An arginine on a strand of the target, surrounded by lysines, other arginines and several acids, marks this site on a putative adenylate cyclase from Teredinibacter turnerae. The binder is a nanobody. Nothing here is measured: all structures and binding effects are computational predictions.

Target sequence: MSEEIERKFLLNELPADIATWPQPAAILQGYLQKDQHKDLRIRKKGNKYTLTAKHGTGLVREENEQEIDKTLFDILWPFTAEARIEKLRYTRVIDEGEMVIDKYLGDLSGLLLMEVEFNDEQLARTYSPPLNFAKEVTDDPRYRNAALAAHGTPAI

Starting nanobody: QVQLVESGGGLVQAGDSLRLSCAASGRTSEIKDVAWFRQAPGKEREFVAAIGWRSGSTYYADSVRGRFTISKDNAKNTVNLRMNSLKSEDTAIYYCAASTDKDDDGFLYEVDYNYWGQGTQVTVSS

Computed backbone of the complex, before any changes:
């Protein structure tokens, strides 16, 4: 239920109290291939490393996800140089549900995205974002991982 | 598991309007995005329009922006594509697609969608 109801916002700045939040998770994600028919990527989140492969056309899509070790991740990482996401993810429980703030790093430095996963639809509908938000970007494809990795931060 | 069934295709004249429907069934609460793709003879399947299942936010390919409208009927779990001012270039098989992926990746490519309908033919004669 809660994962199905989310809203996404660009922020101008981190919350003033960000230092009181739990320690953020470092996330690295890189694409070895992403096109109409293939999505091959690796991801590090904390100490967990994964490889995800999706491919197919039309009615059938095959997908596999496997945990990999650091050694394989390090071998593959140089091949993702053209399409990467590097970010710190801050997570906090709020009355409305779960708030996640991604502070992007590297080529995407300066980008701050907030997502709220709401406990129910009424809370999602009535939620007011913090005054420091720039605009709502819920379901904007330019702010999905693959687009950010390939094309960088969208122009305002 | 999600099932998608398209309907509403047919033969129309250039300048006419047509409405396609995509009925979703099964585990529809897992759907994130629904899109329409189309494939003209001899061409690759191309993106047409998408709608966020929960938010209702819409996105259109440049070739159809201003002419096509995607919408969702929550009571029927149905996504509609209203196509106005049809051109012969719009002749294609139209496919409905749904994504249930959790990874917040993308929604513009065929690979982003894990459930597909069988397609409905739209033919626009001059």

Numbering is sequential along each chain and follows no antibody scheme. That arginine is the target's R41, and the binder's CDR3 meets it with D103 and D105. Nearby, binder residues 109 to 111 lie along the target's K34 to D39, while CDR2 reaches the target's D139 and P141. Each variant is made from the working design, the best so far, and compared with it.

The first variant combines S to N at position 55, D to N at position 104 and V to L at position 111. The predicted call is that binding is sharply down. No reliable pose emerges, so only the old contacts can guide us. Binder D104 forms salt bridges with the target's K8 and R144, which a neutral amide cannot do, and binder V111 fits among target residues 36 to 39 and K54, where leucine may be too large. No single replacement can be blamed.

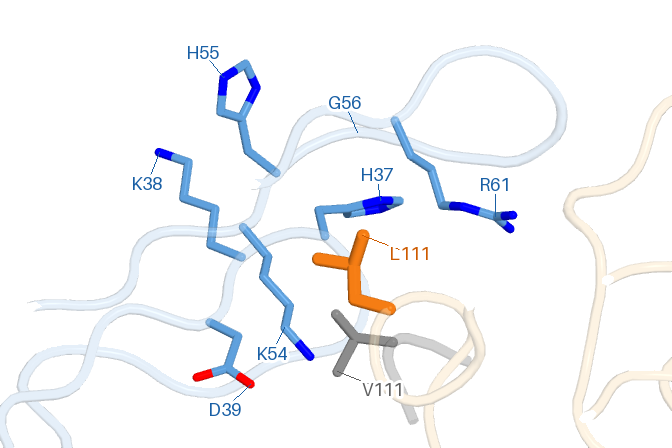
V to L at position 111 beside the target's H37, K38, D39 and K54, with the old side chain gray, the new one orange and target residues blue. Throughout, dashed lines are the polar contacts of just the one model drawn; the text goes by what most predictions agree on, which may be fewer bonds.

With Y to R at position 59 in CDR2, one would expect weaker binding. Arginine still rests against the target's P141, but the pose shifts: binder D33 loses its salt bridge to the target's R144, while binder K32 gains one to the target's D139. A flat ring plausibly suits the proline better than a flexible, charged chain.

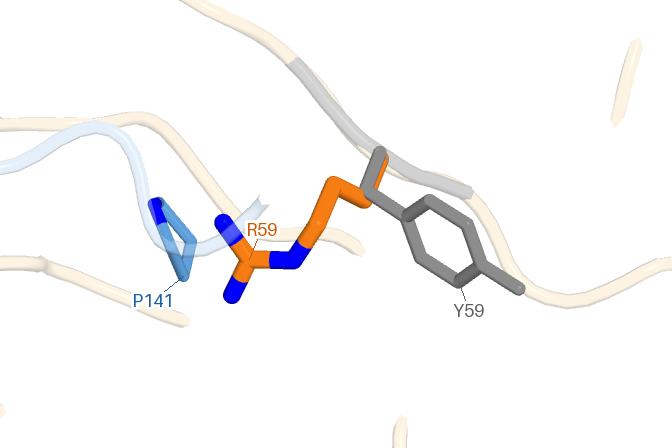
Y to R at position 59 beside the target's P141, with the old binder laid onto the new pose.

For D to E at position 105, V to Y at position 111 and N to Y at position 114, the computed verdict is strongly detrimental. The complex cannot be modelled with confidence. The variant lengthens an acid that bridges the target's K34 and R41 and puts bulky rings at two positions near the target's R61. Crowding is possible, though its source is unresolved.

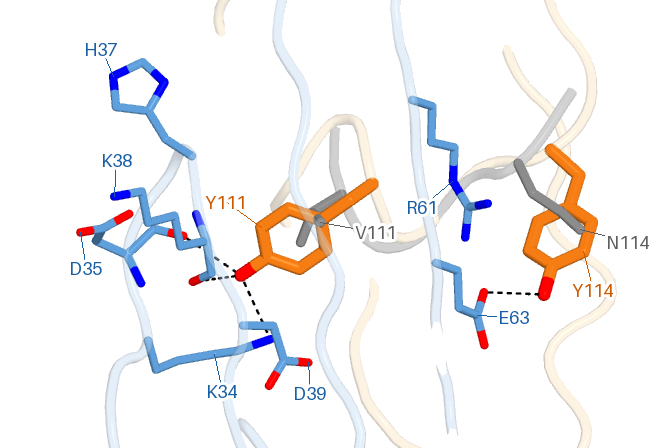
V to Y at position 111 and N to Y at position 114 near the target's K34, H37, D39 and R61.

A variant with S to A at positions 55 and 57 and D to N at position 104 is predicted to be a much weaker binder. Both alanines stay against the target's D139. Binder N104, however, gives up the salt bridges to the target's K8 and R144 and the backbone hydrogen bond to N145, and only grazes K34, D39 and R41. The lost charge is the natural suspect, but it is never tested alone.

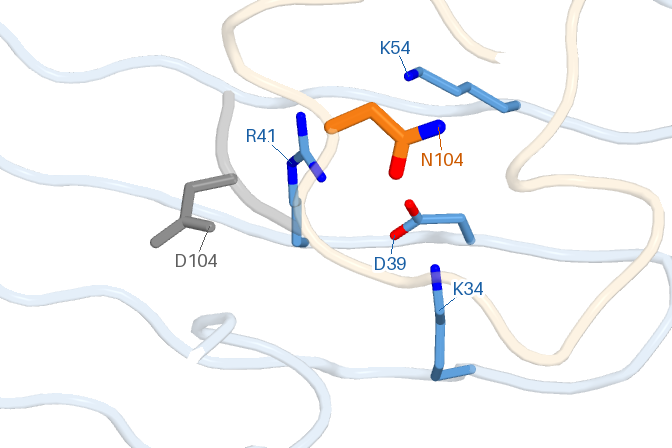
D to N at position 104 near the target's K34, D39, R41 and K54, with the old binder laid onto the new pose.

The prediction for D to E at position 101 is that binding is down. Glutamate keeps the salt bridges to the target's K54 and R61 and even escapes the nearby negative charge of its E63. Farther off, binder S57 loses touch with the target's D139, and binder F107 with its R144. The local contacts do not explain the decline.

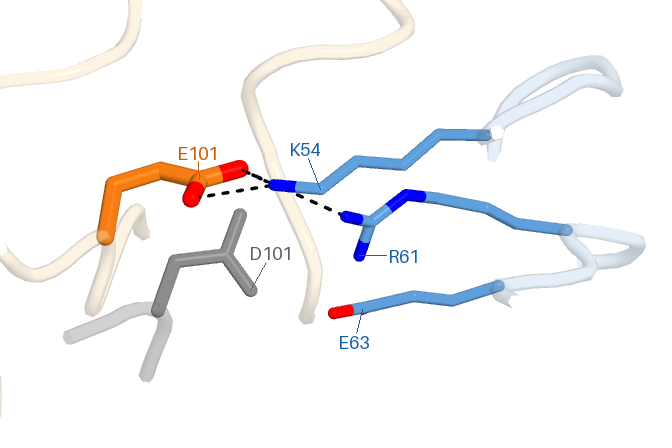
D to E at position 101 with the target's K54, R61 and E63.

N to D at position 114 is expected to loosen binding. Simple contact with the target's R61 becomes a salt bridge, but the new charge also sits close to the target's E63, and binder D105 loses its bridge to the target's K34. An added ion pair may not pay when an acid lies beside the intended partner.

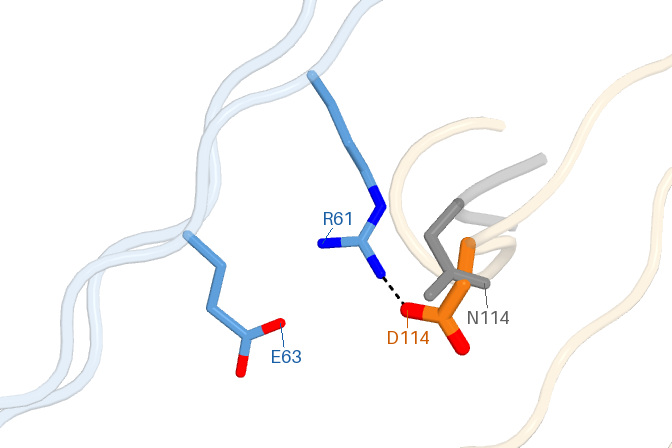
N to D at position 114 with the target's R61 and E63.

The computed verdict on E to V at position 110 is beneficial. Glutamate merely leans on the target's Q36, with no charged partner. Valine makes hydrogen bonds to Q36 through its backbone and lies against the target's H37. Beta-branched residues favor an extended backbone, which may help this pairing form. This variant becomes the working design.

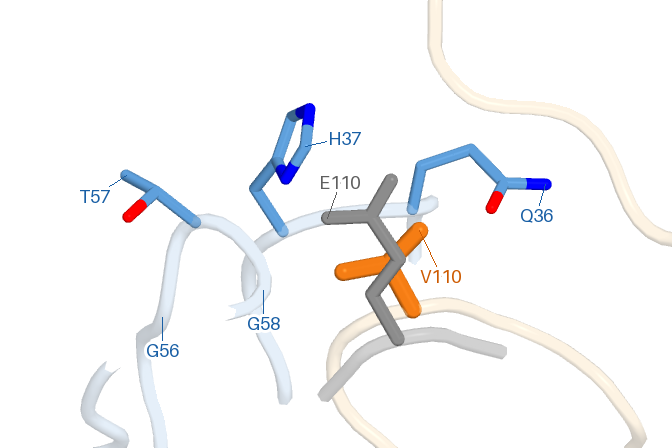
E to V at position 110 with the target's Q36, H37 and residues 56 to 58.

Y to F at position 109 gives a binder predicted to be weaker than the new working design. The ring still covers the target's K34, D35 and Q36, though binder V111 loses contact with the target's D39 and binder R54 with its I5. The hydroxyl may suit these polar surroundings, but no hydrogen bond is modelled for it, so the cause is uncertain.

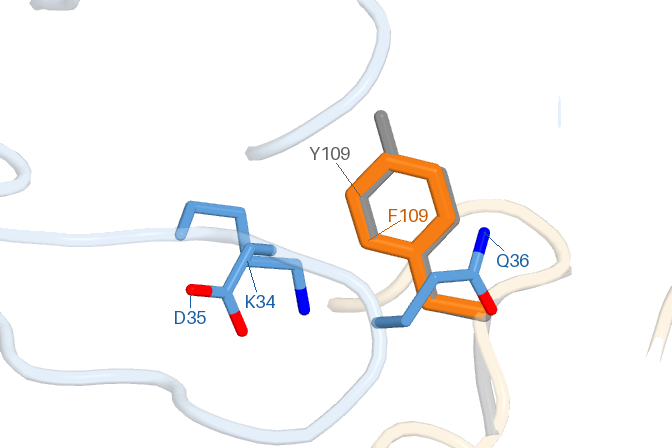
Y to F at position 109 against the target's K34, D35 and Q36.

For D to N at position 33, S to T at position 55 and F to I at position 107, the predicted call is that binding is sharply up. In CDR1, N33 trades a salt bridge with the target's R144 for a hydrogen bond. Binder T55 touches the target's T138 and D139 and hydrogen-bonds to the latter. Binder I107 keeps the target's P141 and contacts R144 in place of R142 and A147. Smaller hydrophobic bulk and less negative charge may fit this patch better, but the credit cannot be divided. All three replacements join V110 in the working design.

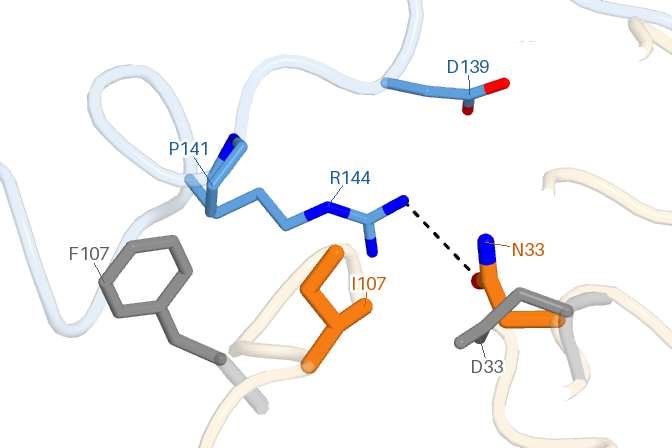
F to I at position 107 and D to N at position 33 near the target's D139, P141 and R144, with the old binder laid onto the new pose.

With R to K at position 54, S to F at position 57 and V to E at position 110, one would expect far weaker binding. Lysine loses the arginine's salt bridge to the target's E3, and phenylalanine spreads over the target's polar T138, D139 and D140. Glutamate drops the backbone pairing with the target's Q36 and the contact with H37. That agrees with the earlier preference for valine, though the CDR2 replacements may share the cost.

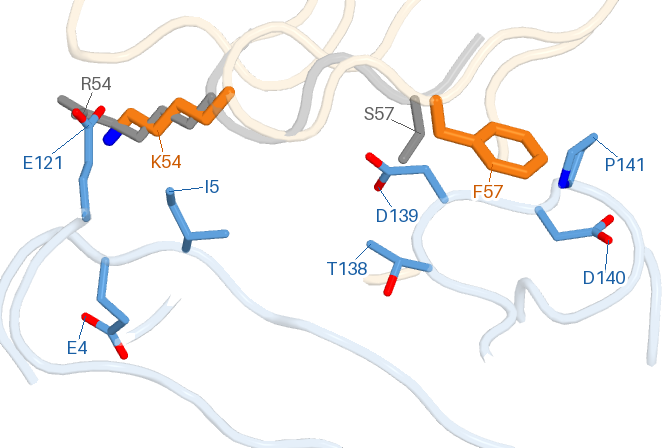
R to K at position 54 and S to F at position 57 near the target's I5, T138, D139 and D140.

Y to E at position 109 is computed to be strongly detrimental. Of the target's K34, D35 and Q36, glutamate touches only Q36, and binder D105 loses its salt bridge to K34. Together with the phenylalanine result, this suggests that both the broad ring and its uncharged polar tip are useful here.

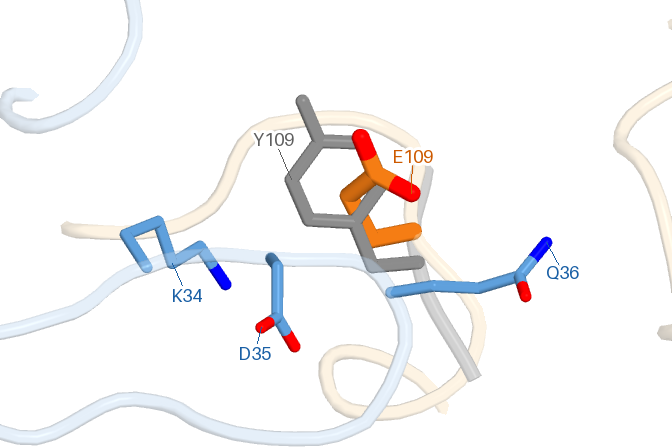
Y to E at position 109 beside the target's K34, D35 and Q36.

The variant with I to F at position 107, V to Q at position 110 and N to Q at position 114 is a much weaker binder in the prediction. F107 keeps the target's P141 but loses R144, Q110 gives up the target's H37 and the backbone pairing with Q36, and Q114 hardly reaches the target's R61. Each larger side chain loses contact, so none can be singled out.

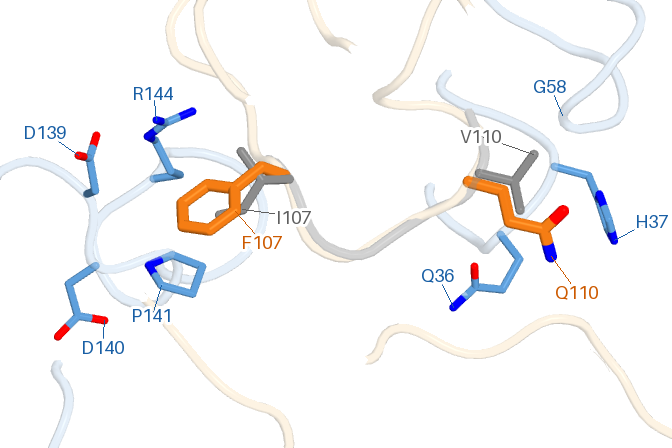
V to Q at position 110 and I to F at position 107 near the target's Q36, H37, P141 and R144.

When D to E at position 101 is made in the current working design, predicted binding is sharply down. The salt bridges to the target's K54 and R61 again survive, but binder D105 loses its backbone hydrogen bond to the target's N145, and binder K32 its bridge to the target's E4. In both backgrounds, the extra methylene may keep its partners at the expense of the fit elsewhere.

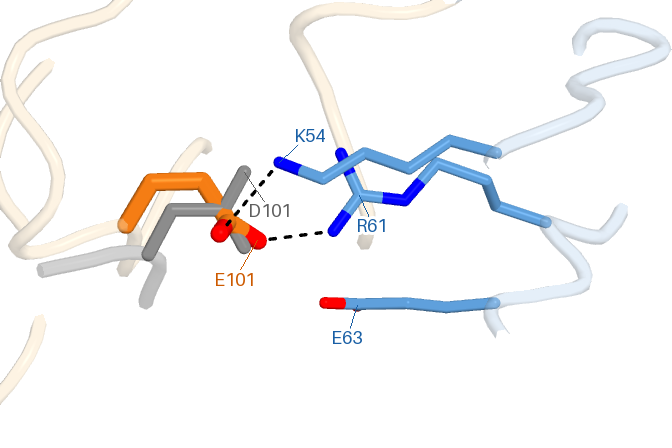
D to E at position 101 among the target's K54, R61 and E63.

D to Y at position 105 is expected to bind far less tightly. The aspartate hydrogen-bonds to the target's Y31, bridges K34 and R41, and pairs its backbone with N145 and A146. Tyrosine exchanges all of this for contact and a hydrogen bond with the target's R144. Binder D103 also loses its bridges to the target's R41 and K54, and binder D104 its bridge to K8, suggesting that the acidic stretch seats as a unit.

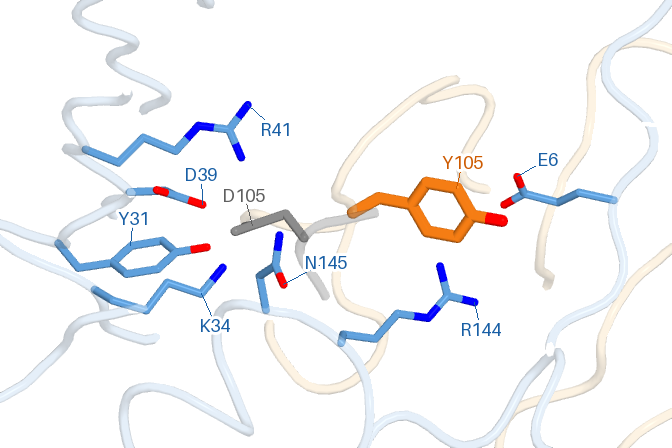
D to Y at position 105 among the target's Y31, K34, R41, R144 and N145.

For D to I at position 103, Y to T at position 109 and N to Q at position 114, the computed verdict is strongly detrimental. No dependable pose is found. The variant removes an acid paired with the target's R41 and K54 and the ring that covers its K34 to Q36. Either could be costly, and the part played by position 114 is unknown.

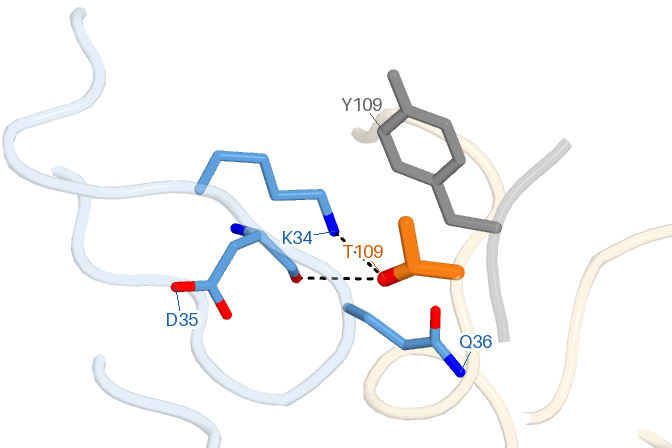
Y to T at position 109 beside the target's K34, D35 and Q36.

The best design overall carries D to N at position 33, S to T at position 55, F to I at position 107 and E to V at position 110. It is predicted to bind far better than the start, and its interface is modelled with confidence.

Final nanobody: QVQLVESGGGLVQAGDSLRLSCAASGRTSEIKNVAWFRQAPGKEREFVAAIGWRTGSTYYADSVRGRFTISKDNAKNTVNLRMNSLKSEDTAIYYCAASTDKDDDGILYVVDYNYWGQGTQVTVSS

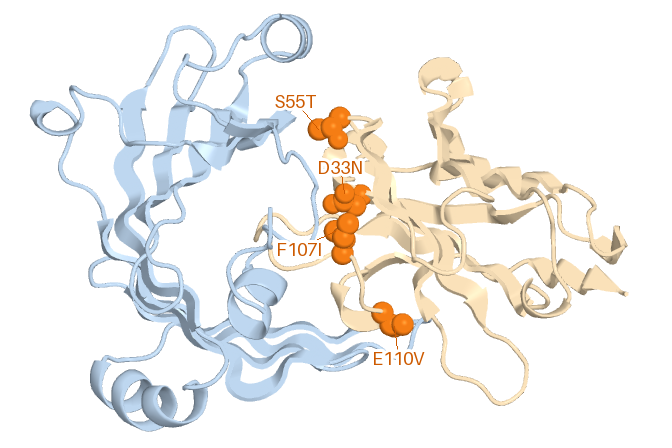
The whole final complex, with the target pale blue, the binder pale orange and side chains that differ from the start as orange spheres.

The predictions favor short acids in CDR3 facing the target's basic residues: binder D101 at K54 and R61, D103 at R41 and K54, D104 at K8 and R144, and D105 at Y31, K34 and R41. The evidence is direct for positions 101 and 105, and comes from combined replacements for 103 and 104. They also favor tyrosines at binder positions 59 and 109, against the target's P141 and its K34 to Q36, and valine at 110 for backbone pairing with the target's Q36. Binder V111 and the group of N33, T55 and I107 are worth keeping, though their separate effects are unknown. The changes they disfavor are a longer acid at 101, a bulky ring at 105, and added charge at 59, 109 or 114, even where it makes a new salt bridge.